# Substitutions in a minibinder against a Paracoccaceae tail terminator

The target is a tail terminator protein from Paracoccaceae, possibly a single domain of it.

Target sequence: MTHYRTAYRNAVKDAIAGDAAFGDFTFLPAWSQKIDPSQLPVFGVATPSEGSSRQGGDTVHRVTTVRVAMKVVEAGDIEAELDDLSFDIEALVLPVLEPLSHIVELNSTATSTEAGGERKTGTLVMDFSVTRFTDAGNAT

Starting binder sequence: HRRNVRLRAPLWLESADGARYPARLRLMANPDTGEARFALHARDPAGNPSVSYGRHEVPADITDDELVELARRVAEEEYGAPVDPDEVEVTR

A model of the two together, with the target as the first chain:
Amino acid sequence: MTHYRTAYRNAVKDAIAGDAAFGDFTFLPAWSQKIDPSQLPVFGVATPSEGSSRQGGDTVHRVTTVRVAMKVVEAGDIEAELDDLSFDIEALVLPVLEPLSHIVELNSTATSTEAGGERKTGTLVMDFSVTRFTDAGNAT
Amino acid sequence: HRRNVRLRAPLWLESADGARYPARLRLMANPDTGEARFALHARDPAGNPSVSYGRHEVPADITDDELVELARRVAEEEYGAPVDPDEVEVTR
């Protein structure tokens, strides 16, 4: 039996890794580790937080953050590259999370870039909000 | 380079009850994969968000005018929403 948060992470990882647009990306199982520039481009998937609240009786409302993070190198317009990657990720991730949840939404998209040289490094972080209802005794 | 197709004005969808509500279509052609991916974002008349996804194969030499026509066909054929081609923008 796979924990539902693990099911989220696996579905997202498989959708991205299996898509032709990400064929040269390396999956990093532990994103928080220092990332060697020679490994780029890379992506990671995490569930860094979850909020829980009781919904009448024995039902627990769970809102899990599913985070996709990417780091890439681009010689051209890094901002446009990150924008285009974010569109791909949204279109891949939302459909695979929908059947695992009551509702899923893209909550936030954050980008950053490192100045320097001819080639720029960009980071993209996308947080998806995934809602699930669980029985109170089964969610601890 | 990827090319992005967006509409300057919302599409108007119709619910089963006949209520009209706005949506936004984005299509992105990727020359490296030979595909155009699209997403349609809407809020129905009750305020519930929805997103619909799809993709089409596109030739590597597809022109901007052909991408505009693809976006028009997606909107009209997939979603029943007419598009004014003059409201379609392609960016690189």
């Amino acid at each position: 039996m796979t924990h539902y948060r693990t099911a989220y992470r696996n579905a997202v990882k498989d959708a991205i890794a299996g898509d032709a647009a990400f064929g040269d990306f390396t999956f990093l199982p532990a994103w928080s580790q220092k990332i060697d520039p020679s490994q780029l481009p890379v992506f990671g998937v995490a569930t860094p937080s979850e909020g829980s609240s009781r919904q009448g009786g024995d039902t627990v409302h769970r809102v899990t953050t599913v985070r996709v993070a990417m780091k890439v190198v681009e010689a051209g317009d890094i901002e446009a590259e990150l924008d285009d990657l974010s569109f791909d990720i949204e279109a891949l991730v939302l459909p695979v999370l929908e059947p695992l949840s009551h509702i899923v939404e893209l909550n936030s998209t954050a980008t950053s870039t490192e100045a320097g040289g001819e080639r720029k490094t960009g980071t993209l972080v996308m947080d998806f909000s995934v809602t699930r209802f669980t029985d109170a005794g089964n969610a601890t | 380079h990827r090319r992005n197709v967006r509409l300057r004005a919302p599409l108007w969808l119709e619910s089963a009850d006949g209520a009209r509500y706005p949506a936004r279509l984005r299509l992105m052609a990727n020359p490296d994969t030979g595909e155009a991916r699209f997403a349609l974002h809407a809020r129905d008349p009750a305020g519930n968000p929805s997103v619909s996804y799809g993709r089409h194969e596109v030739p590597a030499d597809i022109t901007d005018d052909e991408l505009v026509e693809l976006a028009r066909r997606v909107a009209e054929e997939e979603y029943g929403a007419p598009v004014d081609p003059d409201e379609v923008e392609v960016t690189r």

All structures and binding outcomes here are computational predictions, and none comes from an assay.

## The binder's sheet against the target helix

Round 1 tests p.His41Arg on the starting design, which is the current lead. His41, on the binder's third strand, hydrogen-bonds to target Glu90. For binding to the target, the substitution is predicted to be strongly detrimental. The variant has no reliably modelled position on the target. Arginine could in principle pair with glutamate, so its length and shape are more likely at fault than its charge.

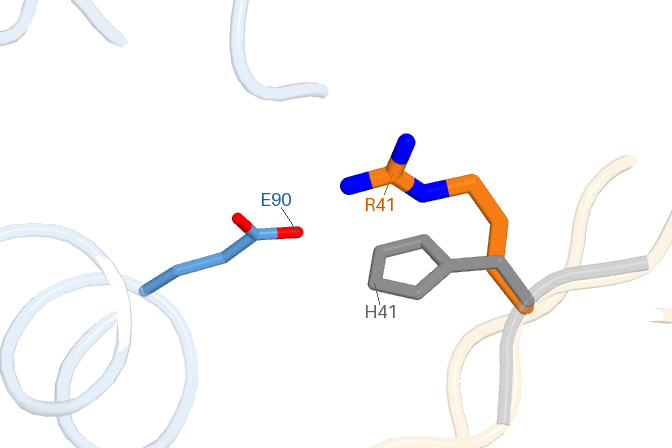
The p.His41Arg variant is laid onto the lead's pose near target Glu90, with the old side chain gray, the new one orange and target residues blue. Each close-up shows one of several predicted models, with close polar atoms joined by dashes; some don't hold up in repeat predictions, and the text doesn't count them.

Round 2 combines p.Arg26Lys and p.Ala39Val. Binder Arg26, on the second strand, forms a salt bridge with target Asp84 and rests against Phe87, which binder Ala39 also touches from the third strand. Scoring the pair suggests much poorer predicted binding. No dependable complex emerges. Lysine keeps the charge but changes its geometry, and valine adds a branch close to the backbone, but the two effects cannot be separated.

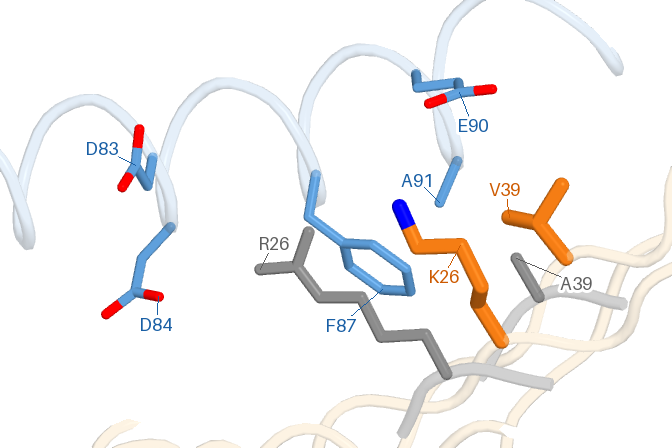
The p.Arg26Lys and p.Ala39Val substitutions are shown with target Asp83, Asp84, Phe87, Glu90 and Ala91.

Round 3 makes p.Met28Ser on the second strand, where the binder's methionine lies against target Asp84 and Phe87. The variant is predicted to engage the target far less strongly than the current lead does. Its placement is uncertain. A small polar serine probably cannot replace the nonpolar cover that methionine gives the aromatic ring.

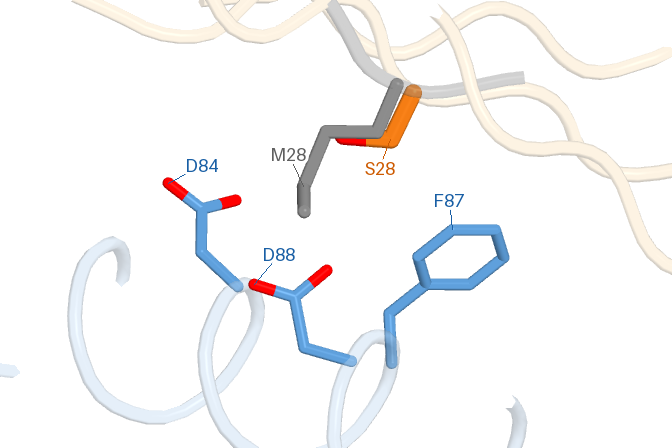
The p.Met28Ser substitution is shown with target Asp84, Phe87 and Asp88.

## The edge near target Glu105

Round 4 tries p.Pro49Arg on the binder's fourth strand, where the proline only grazes target Glu105. The variant is predicted to bind the target much worse. The model settles on no clear arrangement, and so faint an original contact does not explain the loss. Proline restricts the backbone, so its role may be to hold the binder's local shape.

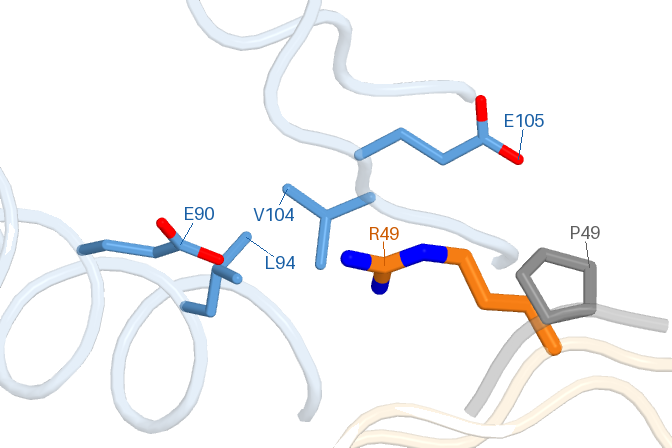
The p.Pro49Arg variant is laid onto the lead's pose near target Glu90, Leu94, Val104 and Glu105.

Round 5 replaces the same proline, at the fringe of target Glu105, through p.Pro49Asn. In the prediction, this seems to diminish affinity, though less severely than arginine does. The docking is again unreliable. With both a long charged residue and a short neutral one faring worse, the loss of proline itself is a plausible common cause.

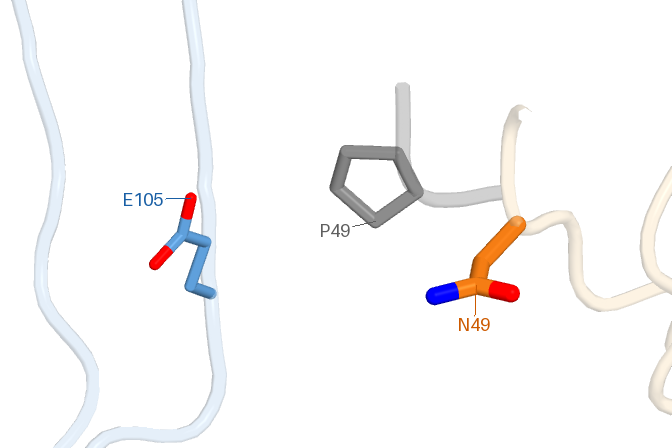
The p.Pro49Asn substitution is shown with target Glu105.

## The acidic surface and its margins

Round 6 pairs p.Arg2Phe with p.Arg55Gln. Binder Arg2, in the N-terminal loop, forms salt bridges with target Glu81 and Asp88 and leans on Asp84, while Arg55 on the fourth strand pairs with target Asp19. For binding to the target, the combination is computed to be highly detrimental. No convincing bound structure results. Removing two positive charges from an acidic interface may be costly, but neither can be blamed individually.

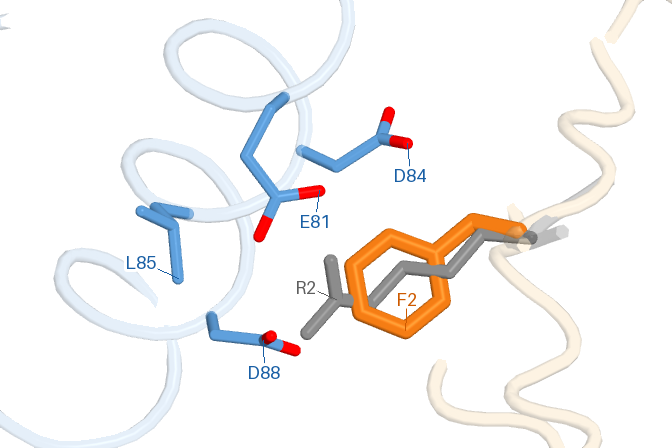
The p.Arg2Phe substitution is laid onto the lead's pose near target Glu81, Asp84, Leu85 and Asp88.

Round 7 introduces p.Arg37Pro on the third strand. This binder arginine links target Asp19 and Asp88 through salt bridges and lies against Phe87 and Ala91. Scoring the substitution suggests far poorer predicted binding. The complex is left undefined. Proline has neither the charge nor the reach to span the two aspartates, and without a backbone NH it may also disturb the sheet.

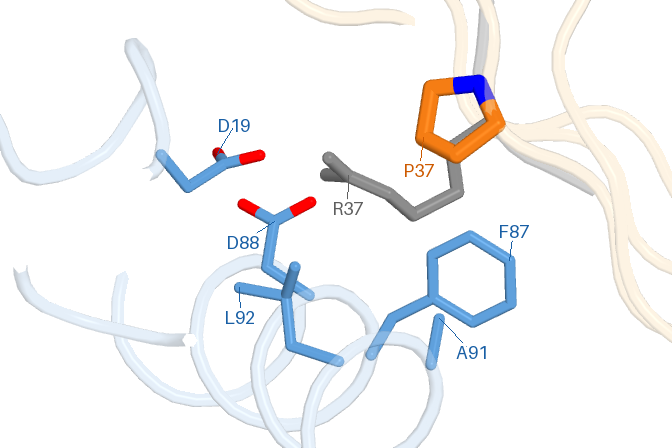
The p.Arg37Pro variant is laid onto the lead's pose near target Asp19, Phe87, Asp88, Ala91 and Leu92.

Round 8 joins p.Ala39Pro and p.Pro49Lys. Binder Ala39 touches target Phe87, and Pro49 just brushes Glu105. The modelled variant engages the target much less strongly than the current lead does. It finds no trustworthy docking position. Either a new proline within a strand or the loss of the existing proline could distort the binder.

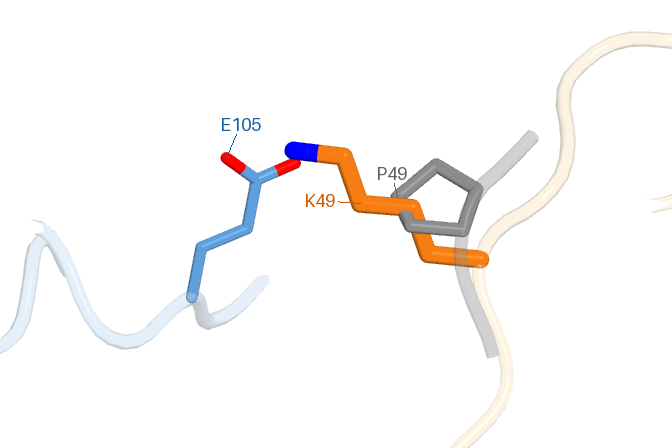
The p.Pro49Lys substitution is laid onto the lead's pose beside target Glu105.

Round 9 tests p.Arg2Glu, reversing the charge of the binder residue that contacts target Glu81, Asp84 and Asp88. The variant is expected to bind the target far worse. Its orientation on the target is unresolved. A carboxylate at this position would face three others, so repulsion is a likely contributor.

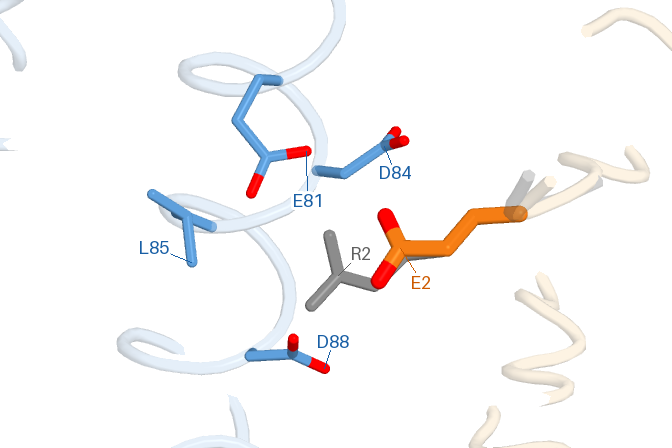
The p.Arg2Glu variant is laid onto the lead's pose near target Glu81, Asp84, Leu85 and Asp88.

## The helix face from target Asp84 to Pro95

Round 10 makes p.Arg26Gln, placing a neutral amide where the binder's arginine pairs with target Asp84 and contacts Phe87. The substitution seems to diminish predicted affinity. No well-supported complex is available to inspect. Glutamine cannot keep the salt bridge and may offer nothing in exchange, although that does not establish a need for positive charge here.

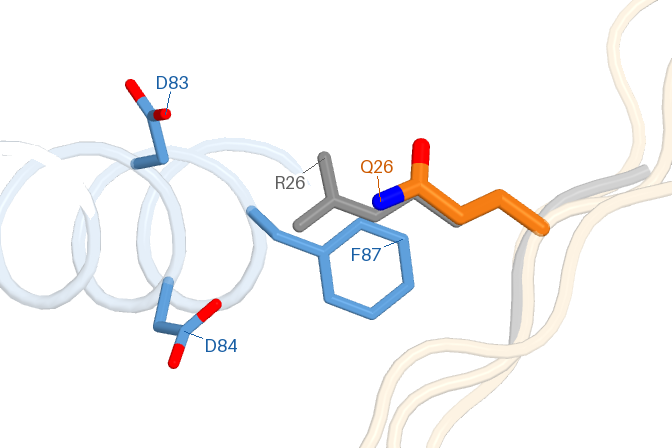
The p.Arg26Gln substitution is shown with target Asp83, Asp84 and Phe87.

Round 11 tries p.Tyr53Arg on the fourth strand. The binder's tyrosine covers target Ala91, Leu94 and Pro95. For binding to the target, the change is predicted to be severely detrimental. The variant cannot be placed with confidence. This nonpolar patch probably suits a broad aromatic ring better than a flexible side chain whose charge needs water or a partner.

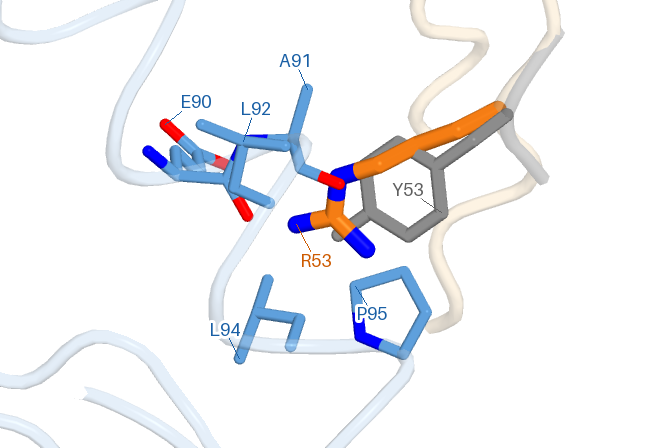
The p.Tyr53Arg variant is laid onto the lead's pose near target Glu90, Ala91, Leu92, Leu94 and Pro95.

Round 12 tests p.Arg26Glu, a charge reversal at the binder position that bridges to target Asp84 and touches Phe87. Scoring it suggests much better predicted binding, and the variant becomes the current lead. Glu26 keeps the Phe87 contact, while binder Arg6 takes over the salt bridge to Asp84. Binder Asn4 now also presses against Asp84, and Arg37 against Asp88. Binder Arg2 gives up its contacts with Glu81, Asp84 and Asp88.

One reading is that glutamate relieves crowding among the binder's positive charges and helps position Arg6. Lysine would not do this, and neutral glutamine would lack the attraction to Arg6. The benefit appears to come from rearranging the surrounding contacts.

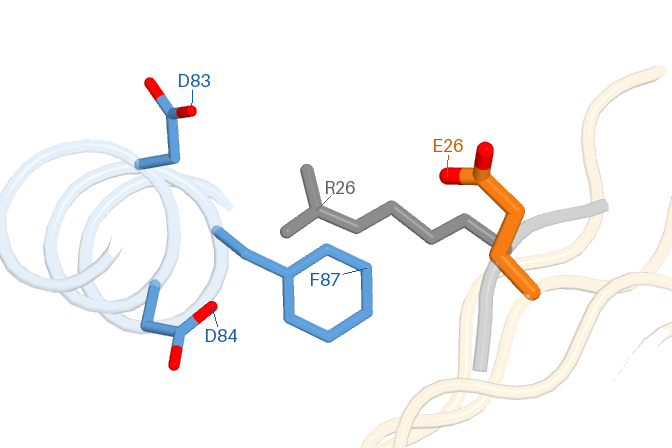
The p.Arg26Glu substitution is shown with target Asp83, Asp84 and Phe87.

Round 13 adds p.Arg37Lys to the Glu26 design. Binder Arg37 forms salt bridges with target Asp19 and Asp88 and lies against Phe87, Asp88 and Ala91. The variant is predicted to engage the target more strongly than the current lead does, and replaces it. Lys37 keeps both salt bridges and the packing with Asp88 and Ala91, and trades Phe87 for Leu92. Binder Ala39 also slips away from Phe87. The slimmer lysine may fit more easily between the aspartates while still supplying their countercharge.

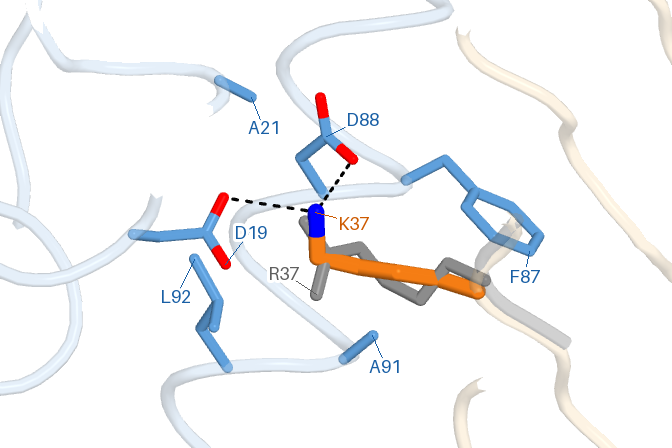
The p.Arg37Lys substitution is shown with target Asp19, Ala21, Phe87, Asp88, Ala91 and Leu92.

Round 14 combines p.Ala39Met and p.Arg43Asn, both on the binder's third strand. Ala39 now scarcely reaches target Phe87, and Arg43 has no lasting contact with the target. The variant is predicted to bind the target better, so both substitutions enter the current lead. Met39 lies across Phe87, Glu90 and Ala91, while binder Tyr53 loses its contact with Ala91. Asn43 makes no persistent contact either. Methionine plausibly fills space that alanine leaves open, but no variant isolates it, so the gain belongs to the pair.

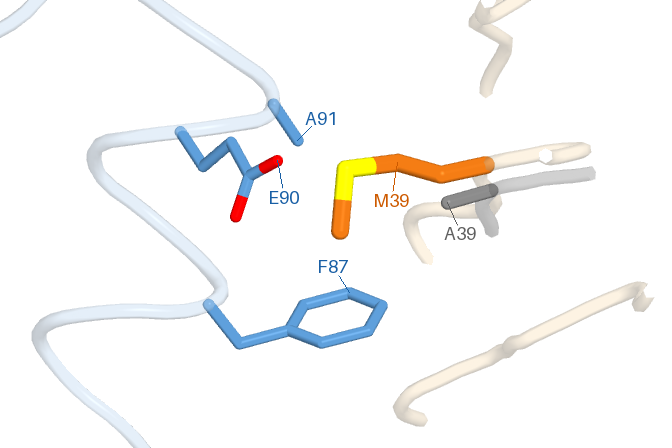
The p.Ala39Met substitution is shown with target Phe87, Glu90 and Ala91.

Round 15 makes p.Lys37Glu and p.Met39Arg together. Binder Lys37 pairs with target Asp19 and Asp88 and touches Ala91 and Leu92, while Met39 covers Phe87, Glu90 and Ala91. In the model, the pair seems to diminish affinity sharply, and it is not kept. No credible bound arrangement remains. Glutamate would sit between two like charges, and arginine would bring charge onto a largely nonpolar contact. Either or both could be responsible.

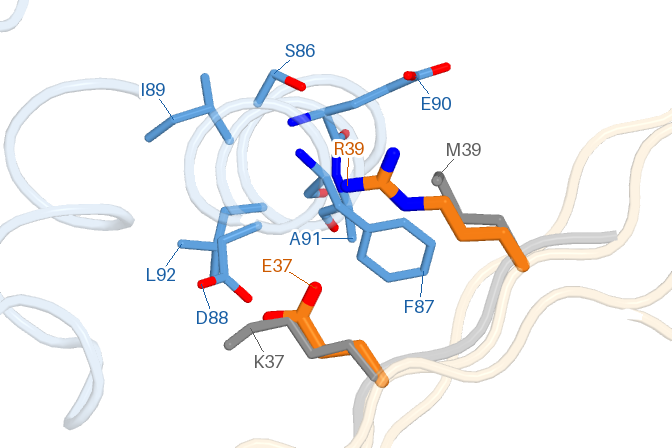
The p.Lys37Glu and p.Met39Arg variant is laid onto the lead's pose near target Phe87, Asp88, Glu90, Ala91 and Leu92.

## Around target Asp84, Phe87 and Asp88

Round 16 tests p.Asn4Ile in the N-terminal loop, where the binder's asparagine hydrogen-bonds to and rests against target Asp84. For binding to the target, the substitution is predicted to be strongly detrimental. Ile4 still touches Asp84 but loses the hydrogen bond, and binder Arg2 gains a salt bridge to that aspartate. Covering a carboxylate with a nonpolar group probably costs more than the new bridge returns.

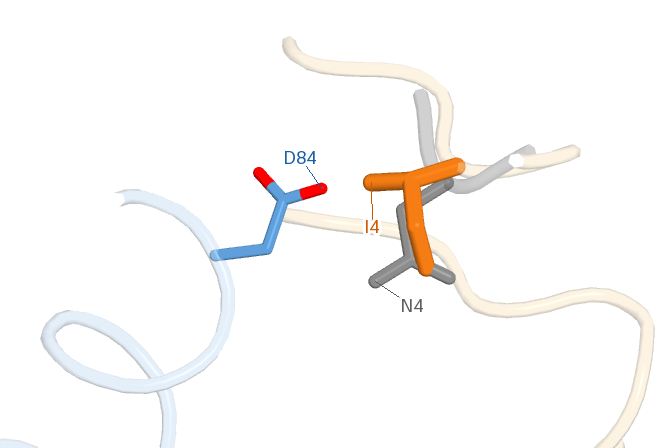
The p.Asn4Ile substitution is shown with target Asp84.

Round 17 tries p.Asn30His on the second strand, where the binder's asparagine makes only glancing contact with target Ala21. Scoring it suggests much poorer predicted binding. His30 hydrogen-bonds to and sits against target Asp88, while binder Thr33 loses contact with Ala21. These changes do not readily account for so large a drop, though the ring may intrude on the site where binder Lys37 meets Asp88.

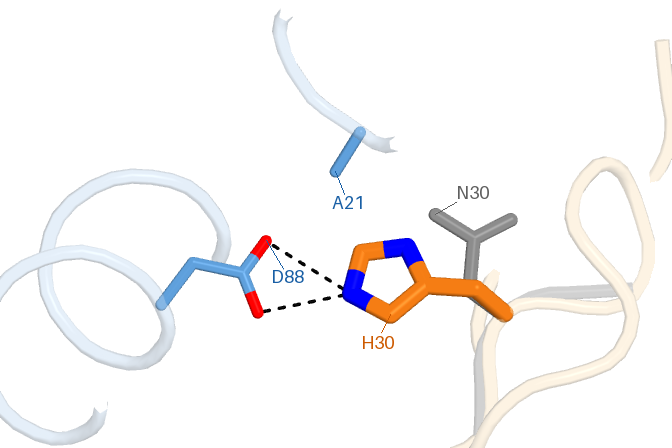
The p.Asn30His substitution is shown with target Ala21 and Asp88.

Round 18 makes p.Glu26Phe, putting an aromatic ring where the binder's glutamate touches target Phe87. The variant is predicted to engage the target far less strongly than the current lead does. Its binding geometry is uncertain, with no dependable evidence of ring stacking. Phenylalanine may be too bulky, and it lacks the negative charge inferred to help position binder Arg6.

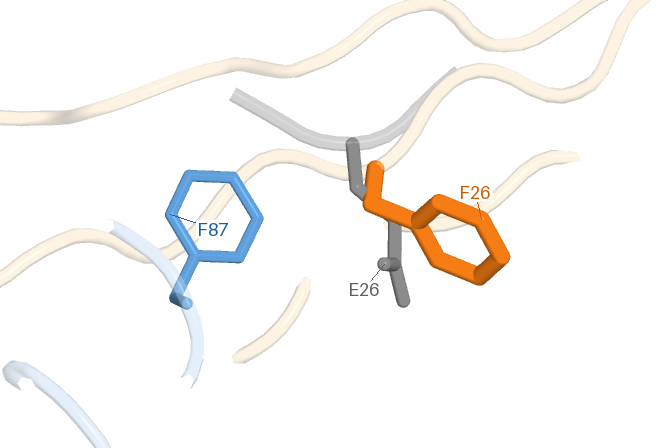
The p.Glu26Phe substitution is shown with target Phe87.

## What the target asks of a binder

The best design overall comes from round 14 and carries p.Arg26Glu, p.Arg37Lys, p.Ala39Met and p.Arg43Asn. It is predicted to bind far better than the starting design, and its interface is modelled with confidence.

Final binder sequence: HRRNVRLRAPLWLESADGARYPARLELMANPDTGEAKFMLHANDPAGNPSVSYGRHEVPADITDDELVELARRVAEEEYGAPVDPDEVEVTR

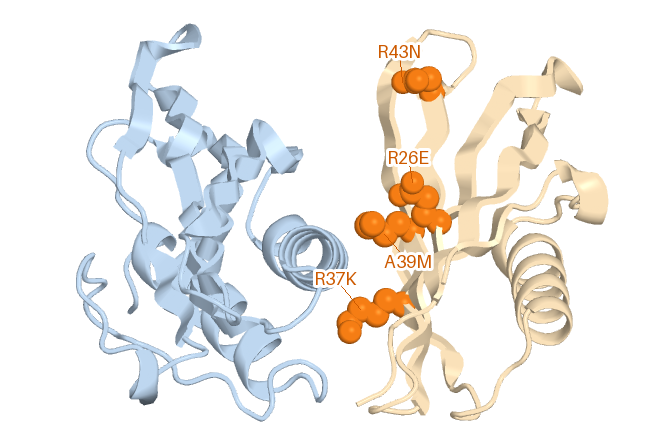
The whole final complex is shown with the target pale blue, the binder pale orange and the side chains that differ from the start as orange spheres.

The predictions favor nonpolar cover along the target helix. Binder Met28 and Met39 lie against target Phe87, with Arg6 and Glu26 also touching the ring. Binder Tyr53 covers Leu94 and Pro95, and Thr33 meets the target loop at Ala20 and Ala21. Long, flexible nonpolar side chains appear to suit binder positions 28 and 39, and an aromatic ring suits 53.

Around that core, the predictions favor precisely placed partners for the target's aspartates. Asp84 takes a hydrogen bond from binder Asn4 and a salt bridge from Arg6. Binder Lys37 spans Asp19 and Asp88, and Arg55 also pairs with Asp19. Positive charge is not favored everywhere, since glutamate is the best residue tried at binder position 26. Binder Glu35 remains close to the like charge of Asp19, a possible weakness that is untested.

The predictions disfavor shrinking Met28 to serine, putting a nonpolar residue at 4, enlarging Asn30 to histidine, and placing proline at 37, phenylalanine at 26 or arginine at 41 or 53. An acid at binder position 2 is also disfavored, at least in the starting design. They favor keeping Pro49 despite its minimal contact, and they give little reason to add a contact if doing so disturbs the polar pairings around target Asp84 and Asp88.